The target is a DRBM domain-containing protein from Agaricales.

Target sequence: MSTNQHFRMQLNNRCQYLGKSHKFEDSTTGPQHQPTWTSIAYVNGIEYGQGSGPSRDVAKERAAQQALNALG

Starting nanobody, numbered sequentially along the chain: QVQLQESGGGLVQAGGSLRLSCAGSGREFSRMDSAWFRQAPGKEREFVSSIDSDGGWTVYRDSVKGRFTIARDNAANAVYLQMNSLKPEDTAVYYCAAMNENSYDHYWGQGTQVTVSS

Co-folded model of the target and the binder:
Amino acid sequence: MSTNQHFRMQLNNRCQYLGKSHKFEDSTTGPQHQPTWTSIAYVNGIEYGQGSGPSRDVAKERAAQQALNALG
Amino acid sequence: QVQLQESGGGLVQAGGSLRLSCAGSGREFSRMDSAWFRQAPGKEREFVSSIDSDGGWTVYRDSVKGRFTIARDNAANAVYLQMNSLKPEDTAVYYCAAMNENSYDHYWGQGTQVTVSS
């Protein structure tokens, strides 16, 4: 069973419904061969979620999940 | 840049089956994750199912698990939703969506109507 619920696509859908913009900003920390990725999800320019993980995709999914939860 | 066209909707009696198709344009479609959403009148469009670009990872909303199957055929540039054991509450316009993970571009089809009569 996948833990990846495709939250990025679900966030896009929710934001279209609400008439709000969204975007992600990604960054890394730690050694370049094993970085920790962090992604911040913004809705209308306000931080709604943040996630971290071993890859950009994992970090974005975690940020999207948090943003979806915050949007209700 | 990418265009999506759904087909296969129609009227079916409860307990019946339909197979939806989403035809994608362009080579980029096979490198995108894809999903089906649906929207009943007066309701928010809701997630139904998704599939990774290579077909190895699928997700379903709880209410359709065991009844719906998402699949893709990248040689045909298409994604499918096999819908079995249909219920009146499955009545909705079904939309195909695709997302490019790197650019975060999202693409949506125009929708296909599914009507399940009791």

All structures and binding changes described here are computer predictions, not laboratory measurements.

## Trial 1: Positions 35 and 50

The starting nanobody, our current lead, receives Ala35→Leu in CDR1 and Ser50→Phe in CDR2. Ala35 rests against target Met9, and Ser50 hydrogen-bonds to target His6, both on one helix. When the pair is introduced, the predicted complex is weaker. The variant has no reliable pose, so its contacts cannot be read, but the larger side chains may crowd that helix.

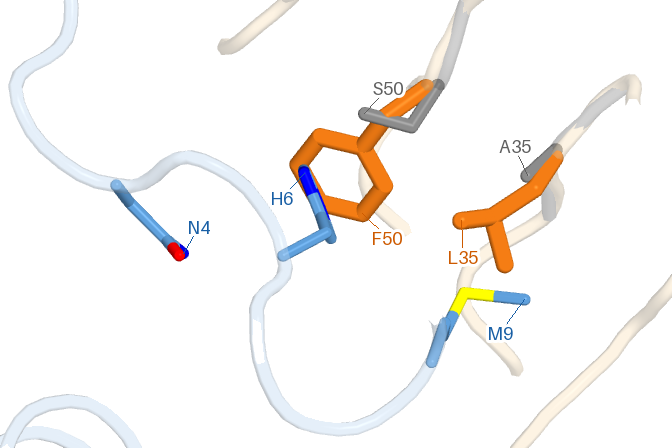
Ser50→Phe and Ala35→Leu, overlaid on the earlier pose near target Asn4, His6 and Met9, with old side chains gray, new ones orange and target residues blue. These views use one predicted model apiece and draw its polar contacts as dashes; only those that persist from model to model count as bonds in the text.

## Trial 2: Position 97

Ala97→Phe changes a CDR3 residue that only grazes target Met9. According to the prediction, it makes the binder worse at holding the target. No dependable pose emerges. An aromatic ring can pack well against methionine, but there may be no room for one here.

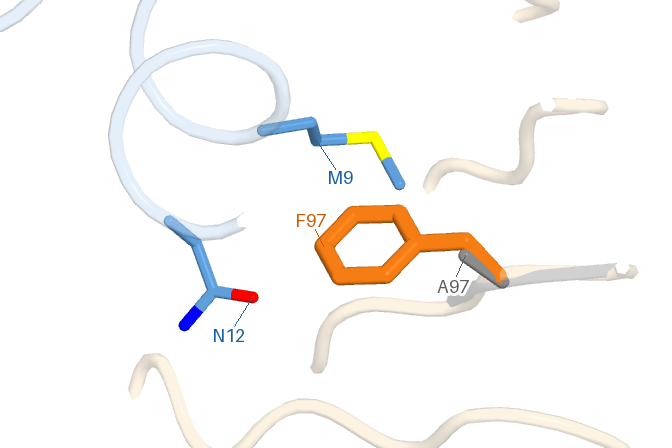
Ala97→Phe, overlaid on the earlier pose near target Met9 and Asn12.

## Trial 3: Positions 33, 50 and 99

This trial combines Asp33→Glu in CDR1, Ser50→Asp and Met99→Gly in CDR3. Asp33 and Ser50 both hydrogen-bond to target His6, while Met99 lies against target Arg8 and Met9. Under this variant, interaction with the target is expected to be disfavoured. The pose is uncertain, and no single mutation can be blamed.

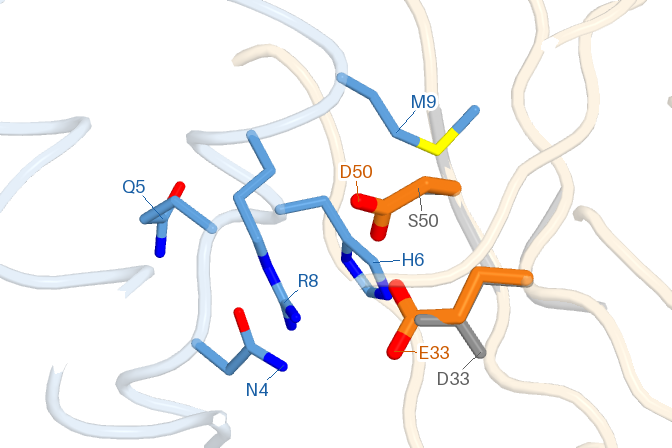
Asp33→Glu and Ser50→Asp, overlaid on the earlier pose near target His6, Arg8 and Met9.

## Trial 4: Positions 50, 52 and 104

Ser50→Gly and Asp52→Gly trim CDR2, alongside Tyr104→Val in CDR3. Ser50 bonds to target His6, Asp52 brushes target Asn4 and His6, and Tyr104 leans on target Phe24. With these mutations, the modelled complex is about as tight as before, and the current lead stays. The pose is unreliable, but the result hints that none of these side chains is indispensable at this stage.

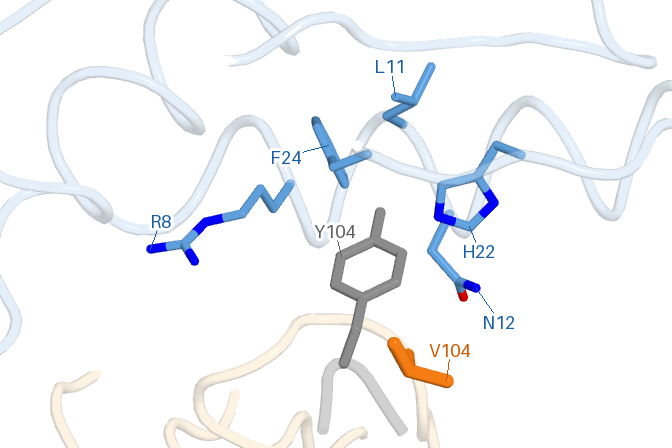
Tyr104→Val, with target Arg8, His22 and Phe24.

## Trial 5: Positions 33 and 104

Asp33→Glu lengthens an acid that bonds to target His6, and Tyr104→His replaces the ring lying against target Phe24. The prediction is that the binder holds the target less well. Both substitutions look conservative, yet even one extra carbon can misplace a hydrogen bond. Without a trustworthy pose, the cause stays open.

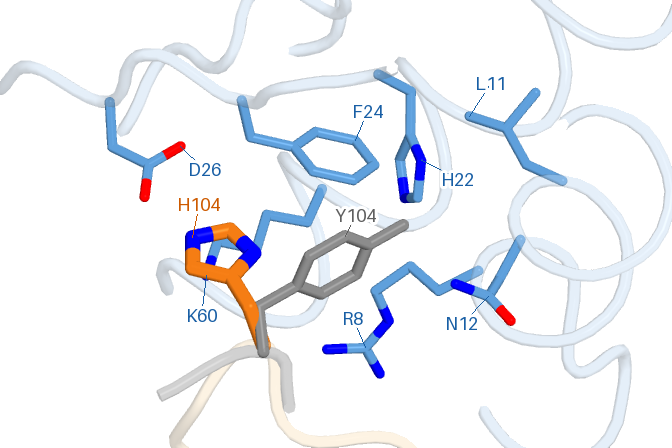
Tyr104→His, with target Arg8, His22, Phe24 and Lys60.

## Trial 6: Positions 33, 35 and 101

Here Asp33→Thr and Ala35→Val join Glu101→Tyr in CDR3. Asp33 contacts target His6, Ala35 contacts target Met9, and Glu101 sits near the like charge of target Asp57. For this variant, the computed interaction is less favourable, and the pose is unresolved. This is the second setback involving a larger residue at 35, though neither trial isolates it.

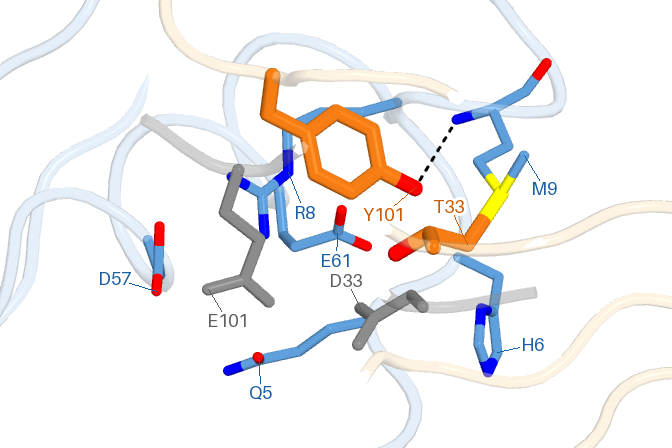
Glu101→Tyr and Asp33→Thr, with target Gln5, His6, Met9 and Asp57.

## Trial 7: Positions 97 and 104

Ala97→Phe, at the edge of target Met9, is paired with Tyr104→His, beside target Phe24. When both are introduced, the predicted complex is weaker and has no clear pose. Phe97 is already unfavourable alone, so this says little about His104.

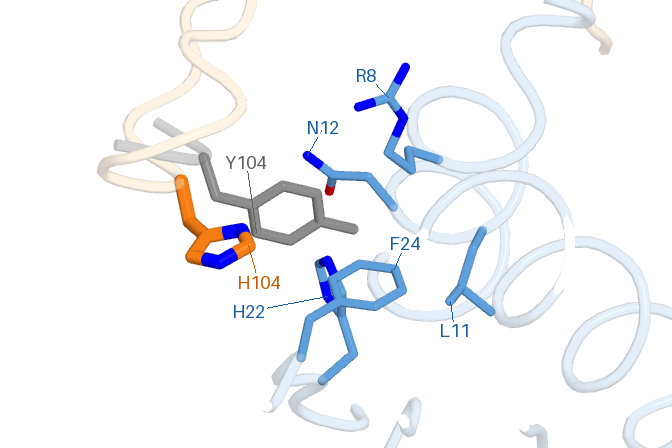
Tyr104→His, with target Asn12, His22 and Phe24.

## Trial 8: Positions 33 and 99

Asp33→Pro removes a hydrogen-bond partner of target His6, and Met99→Leu reshapes the side chain against target Arg8 and Met9. According to the prediction, the pair leaves the binder worse at holding the target. No pose is convincing. Proline may strain the backbone, or branched leucine may fit poorly.

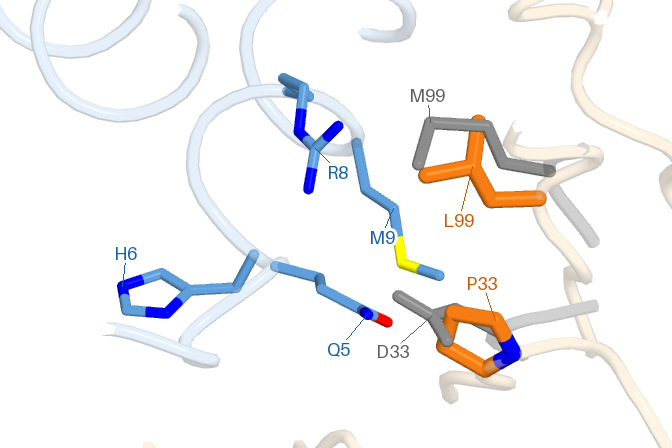
Asp33→Pro and Met99→Leu, with target His6, Arg8 and Met9.

## Trial 9: Positions 101 and 104

Glu101→Ile removes the negative charge near target Asp57, and Tyr104→Asp replaces the ring on target Phe24 with a short acid. Under this variant, interaction with the target is predicted to be strongly favoured, and it becomes the current lead.

Asp104 forms salt bridges with target Arg8 and Lys60, while Ile101 only skims target Arg8, Arg56, Asp57 and Lys60. A plausible reading is that an acid suits this basic patch better than tyrosine does. Relief of repulsion at 101 may contribute, but the two effects are not separated.

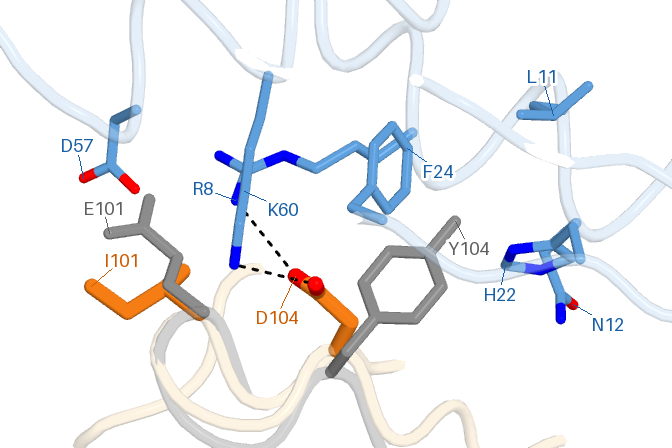
Tyr104→Asp and Glu101→Ile, with target Arg8, Phe24, Asp57 and Lys60.

## Trial 10: Position 102

In the current lead, Asn102 of CDR3 hydrogen-bonds to target Arg56. When Asn102→Gly is introduced, the modelled complex is weaker. Gly102 loses that bond and makes only faint contact with target Lys60. The missing bond probably matters, and glycine may also loosen the loop.

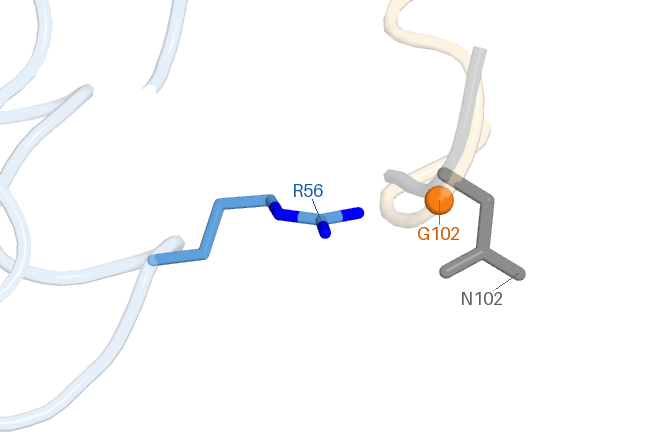
Asn102→Gly, with target Arg56.

## Trial 11: Positions 33, 101 and 106

The mutations are Asp33→Thr, Ile101→Asp and, also in CDR3, His106→Asp. Asp33 bonds to target His6, and Ile101 lightly touches the area around target Asp57. His106 bonds to the backbone of target Arg8 and rests on target Met9 and Asn12. The prediction has the binder holding the target better, and this becomes the current lead.

Thr33 hydrogen-bonds to the backbone of target Thr3 and Gln5 and packs against Asn4, Gln5 and Met9. Asp101 bonds to target Gln5 and, through its backbone, Arg56, while Asp106 bonds to target Asn12. Binder Ser50 switches from target His6 to Asn4, and binder Phe47 now contacts His6.

A better grip on the target's N-terminal loop may explain the gain, although the credit belongs to the set. Notice that an acid is back near target Asp57, so that repulsion appears tolerable.

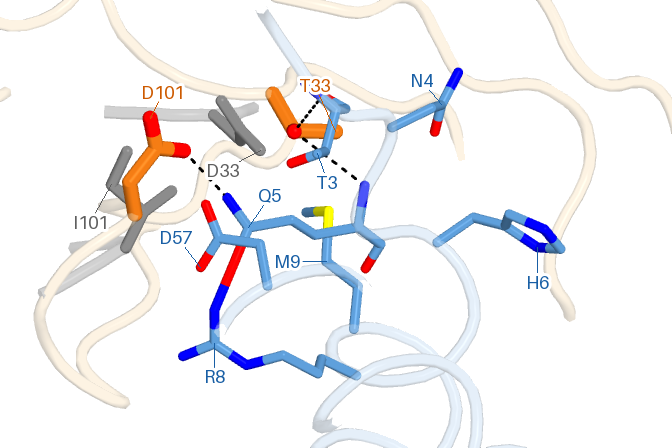
Asp33→Thr and Ile101→Asp, with target Thr3, Asn4, Gln5, Met9 and Asp57.

## Trial 12: Positions 58, 97 and 100

Thr58→Pro in CDR2 accompanies Ala97→Leu and Asn100→Lys in CDR3. The old contacts are all slight: Thr58 with target Asn4, Ala97 with target Met9, and Asn100 with target Gln5 and Arg8. Under this variant, interaction is expected to be strongly disfavoured. No reliable pose remains. Backbone strain, crowding at 97 and a positive charge near target Arg8 are all possible causes.

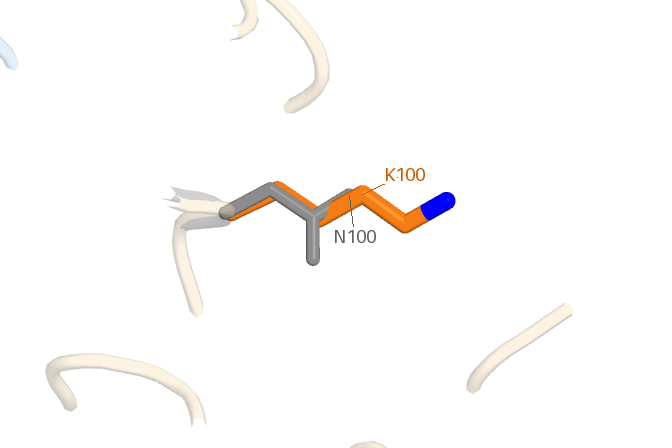
Asn100→Lys, overlaid on the earlier pose, with no target residue near enough to draw.

## Trial 13: Positions 50, 98 and 106

This trial makes Ser50→Ala, Ala98→Val in CDR3 and Asp106→Lys. Ser50 hydrogen-bonds to target Asn4, Ala98 grazes target Met9, and Asp106 bonds to target Asn12. With all three introduced, the predicted complex is much weaker and its pose uncertain. Losing the serine hydroxyl or reversing a charge near the helix bearing target Arg8 could each be costly.

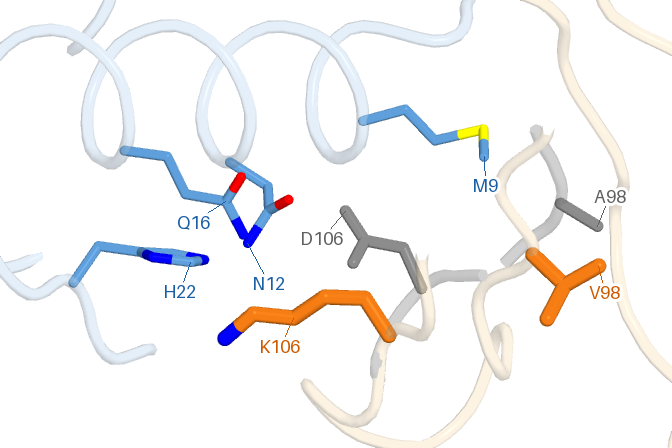
Asp106→Lys and Ala98→Val, with target Met9, Asn12 and Gln16.

## Trial 14: Positions 51 and 52

Ile51→His and Asp52→Tyr alter neighbours in CDR2. Ile51 just reaches target Asn4, while Asp52 hydrogen-bonds to target Ser2 and lies against Ser2 and Asn4. According to the prediction, they make the binder far worse at holding the target. The pose cannot be trusted. Tyrosine may crowd the target's N-terminal loop, and since position 51 usually faces a nanobody's core, histidine could disturb the fold.

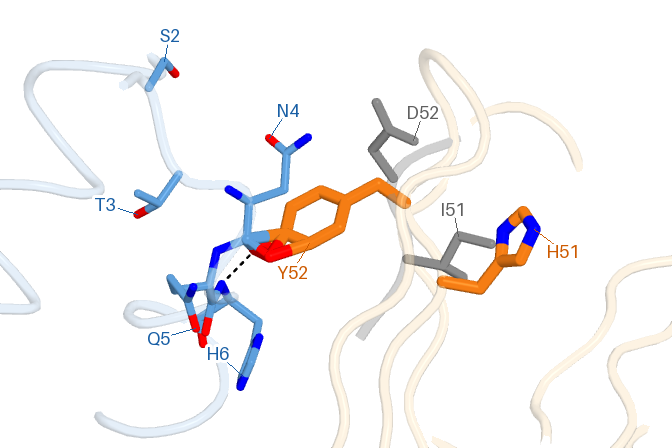
Asp52→Tyr and Ile51→His, with target Ser2, Thr3 and Asn4.

## Trial 15: Position 100

Asn100→Asp adds a charge to a residue in marginal contact with target Gln5 and Arg8. Under this variant, the computed interaction is essentially unaffected, and the mutation is not kept.

Asp100 still only grazes target Arg8. That arginine's salt bridge moves from binder Asp104 to Asp106, which also packs against target Met9. Asp104 gains a backbone bond to target His22, and Asp101 loses its bond to target Gln5. The gains and losses may simply cancel.

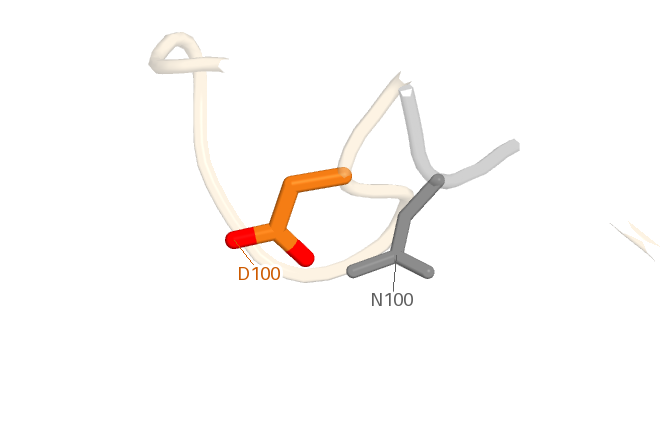
Asn100→Asp, with no target residue near enough to draw.

## Trial 16: Positions 51 and 97

Ile51→Tyr and Ala97→Asp replace residues that lightly touch target Asn4 and Met9, respectively. When they are introduced, the modelled complex is far weaker, with no dependable pose. Both sites probably face tight surroundings, where a large ring or a buried charge is hard to accommodate.

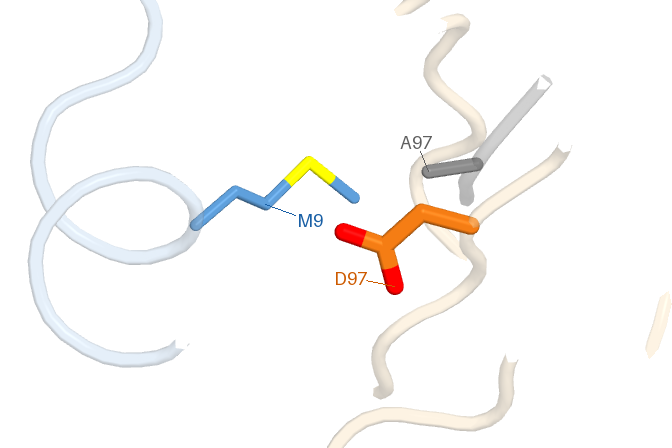
Ala97→Asp, with target Met9.

## Trial 17: Position 99

Met99→Ser shortens the side chain that lies against target Arg8 and Met9. The prediction is that it makes the binder better at holding the target, and it becomes the current lead.

Ser99 keeps only the contact with target Met9. Target Arg8 gives up its bonds to binder Ser103 and Asp104 and forms a salt bridge with Asp106, which also packs against Met9. Asp104 gains a backbone bond to target His22.

The smaller residue may let CDR3 settle closer. However, trial 15 shows much the same rearrangement with no benefit, so the contacts do not fully explain the gain. Nor is smallness a guarantee, since glycine here is part of the unfavourable set in trial 3.

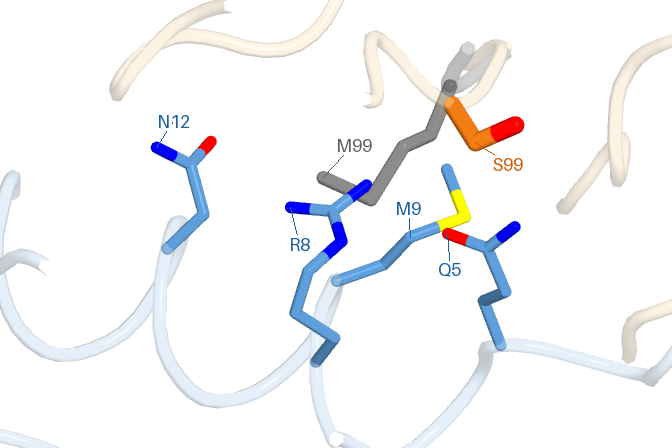
Met99→Ser, with target Gln5, Arg8, Met9 and Asn12.

## Trial 18: Positions 50, 97 and 101

Ser50→Thr, Ala97→Trp and Asp101→Leu are made together. Ser50 bonds to target Asn4, Ala97 brushes target Met9, and Asp101 bonds to target Gln5 near Asp57. Under this variant, interaction is predicted to be strongly disfavoured, and the pose is unresolved. Tryptophan is a likely suspect given the earlier results at 97, though leucine also cannot keep the bond to Gln5.

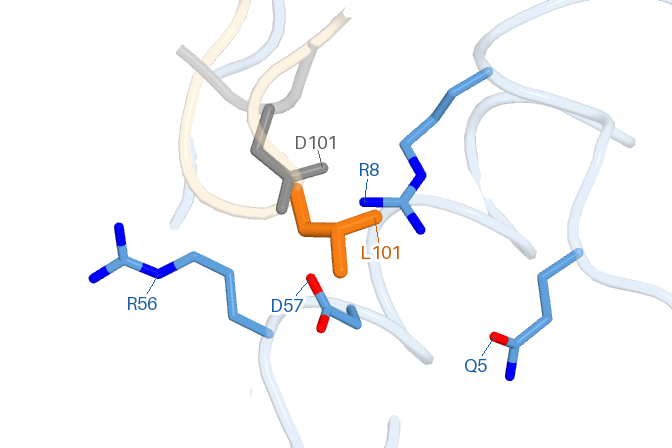
Asp101→Leu, with target Gln5, Arg8, Arg56 and Asp57.

## What the target wants

The best design comes from trial 17 and carries Asp33→Thr, Met99→Ser, Glu101→Asp, Tyr104→Asp and His106→Asp. It is predicted to bind far better than the starting nanobody, with a confidently modelled interface.

Final sequence: QVQLQESGGGLVQAGGSLRLSCAGSGREFSRMTSAWFRQAPGKEREFVSSIDSDGGWTVYRDSVKGRFTIARDNAANAVYLQMNSLKPEDTAVYYCAASNDNSDDDYWGQGTQVTVSS

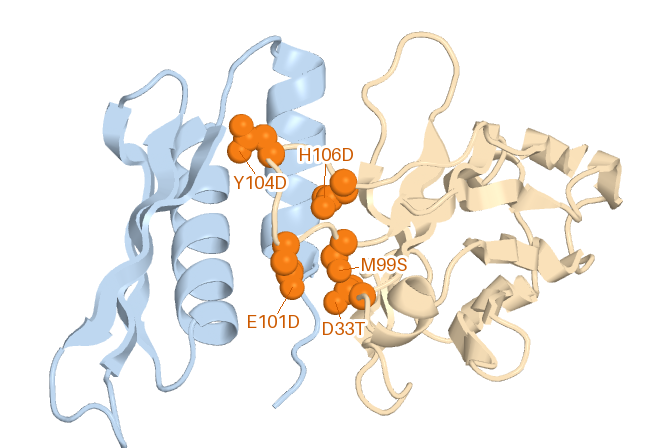
The final complex, with the target pale blue, the binder pale orange and side chains that differ from the start as orange spheres.

The predictions favour a binder that covers the target helix from His6 to Tyr17. Binder Ala35, Phe37 and Ser99 surround target Met9. The framework, never mutated here, adds Phe47 against target His6 and Gln10, Trp108 against Asn13, Arg45 bonding to Asn13 and Gln16, and Glu44 in a salt bridge with Arg14.

At the target's N-terminal loop, the predictions favour small hydrogen-bonding side chains, namely binder Thr33, Ser50 and Ser53, with Trp57 lying against target Thr3 and Asn4. In CDR3 they favour serine over methionine at 99, asparagine over glycine at 102, and short acids, though each adopted acid arrives with other mutations. Asp101 bonds to target Gln5, Asp104 to Asn12 and His22 through backbone contacts, the original Asp105 to Gln16, and Asp106 pairs with Arg8.

The clearest thing to avoid is bulk at binder position 97, where every replacement for alanine appears in a variant predicted to be worse, and phenylalanine is unfavourable alone. With less certainty, since they are only tried in combination, the predictions also argue against larger residues at 35, rings at 51 and 52, and lysine at 100 or 106.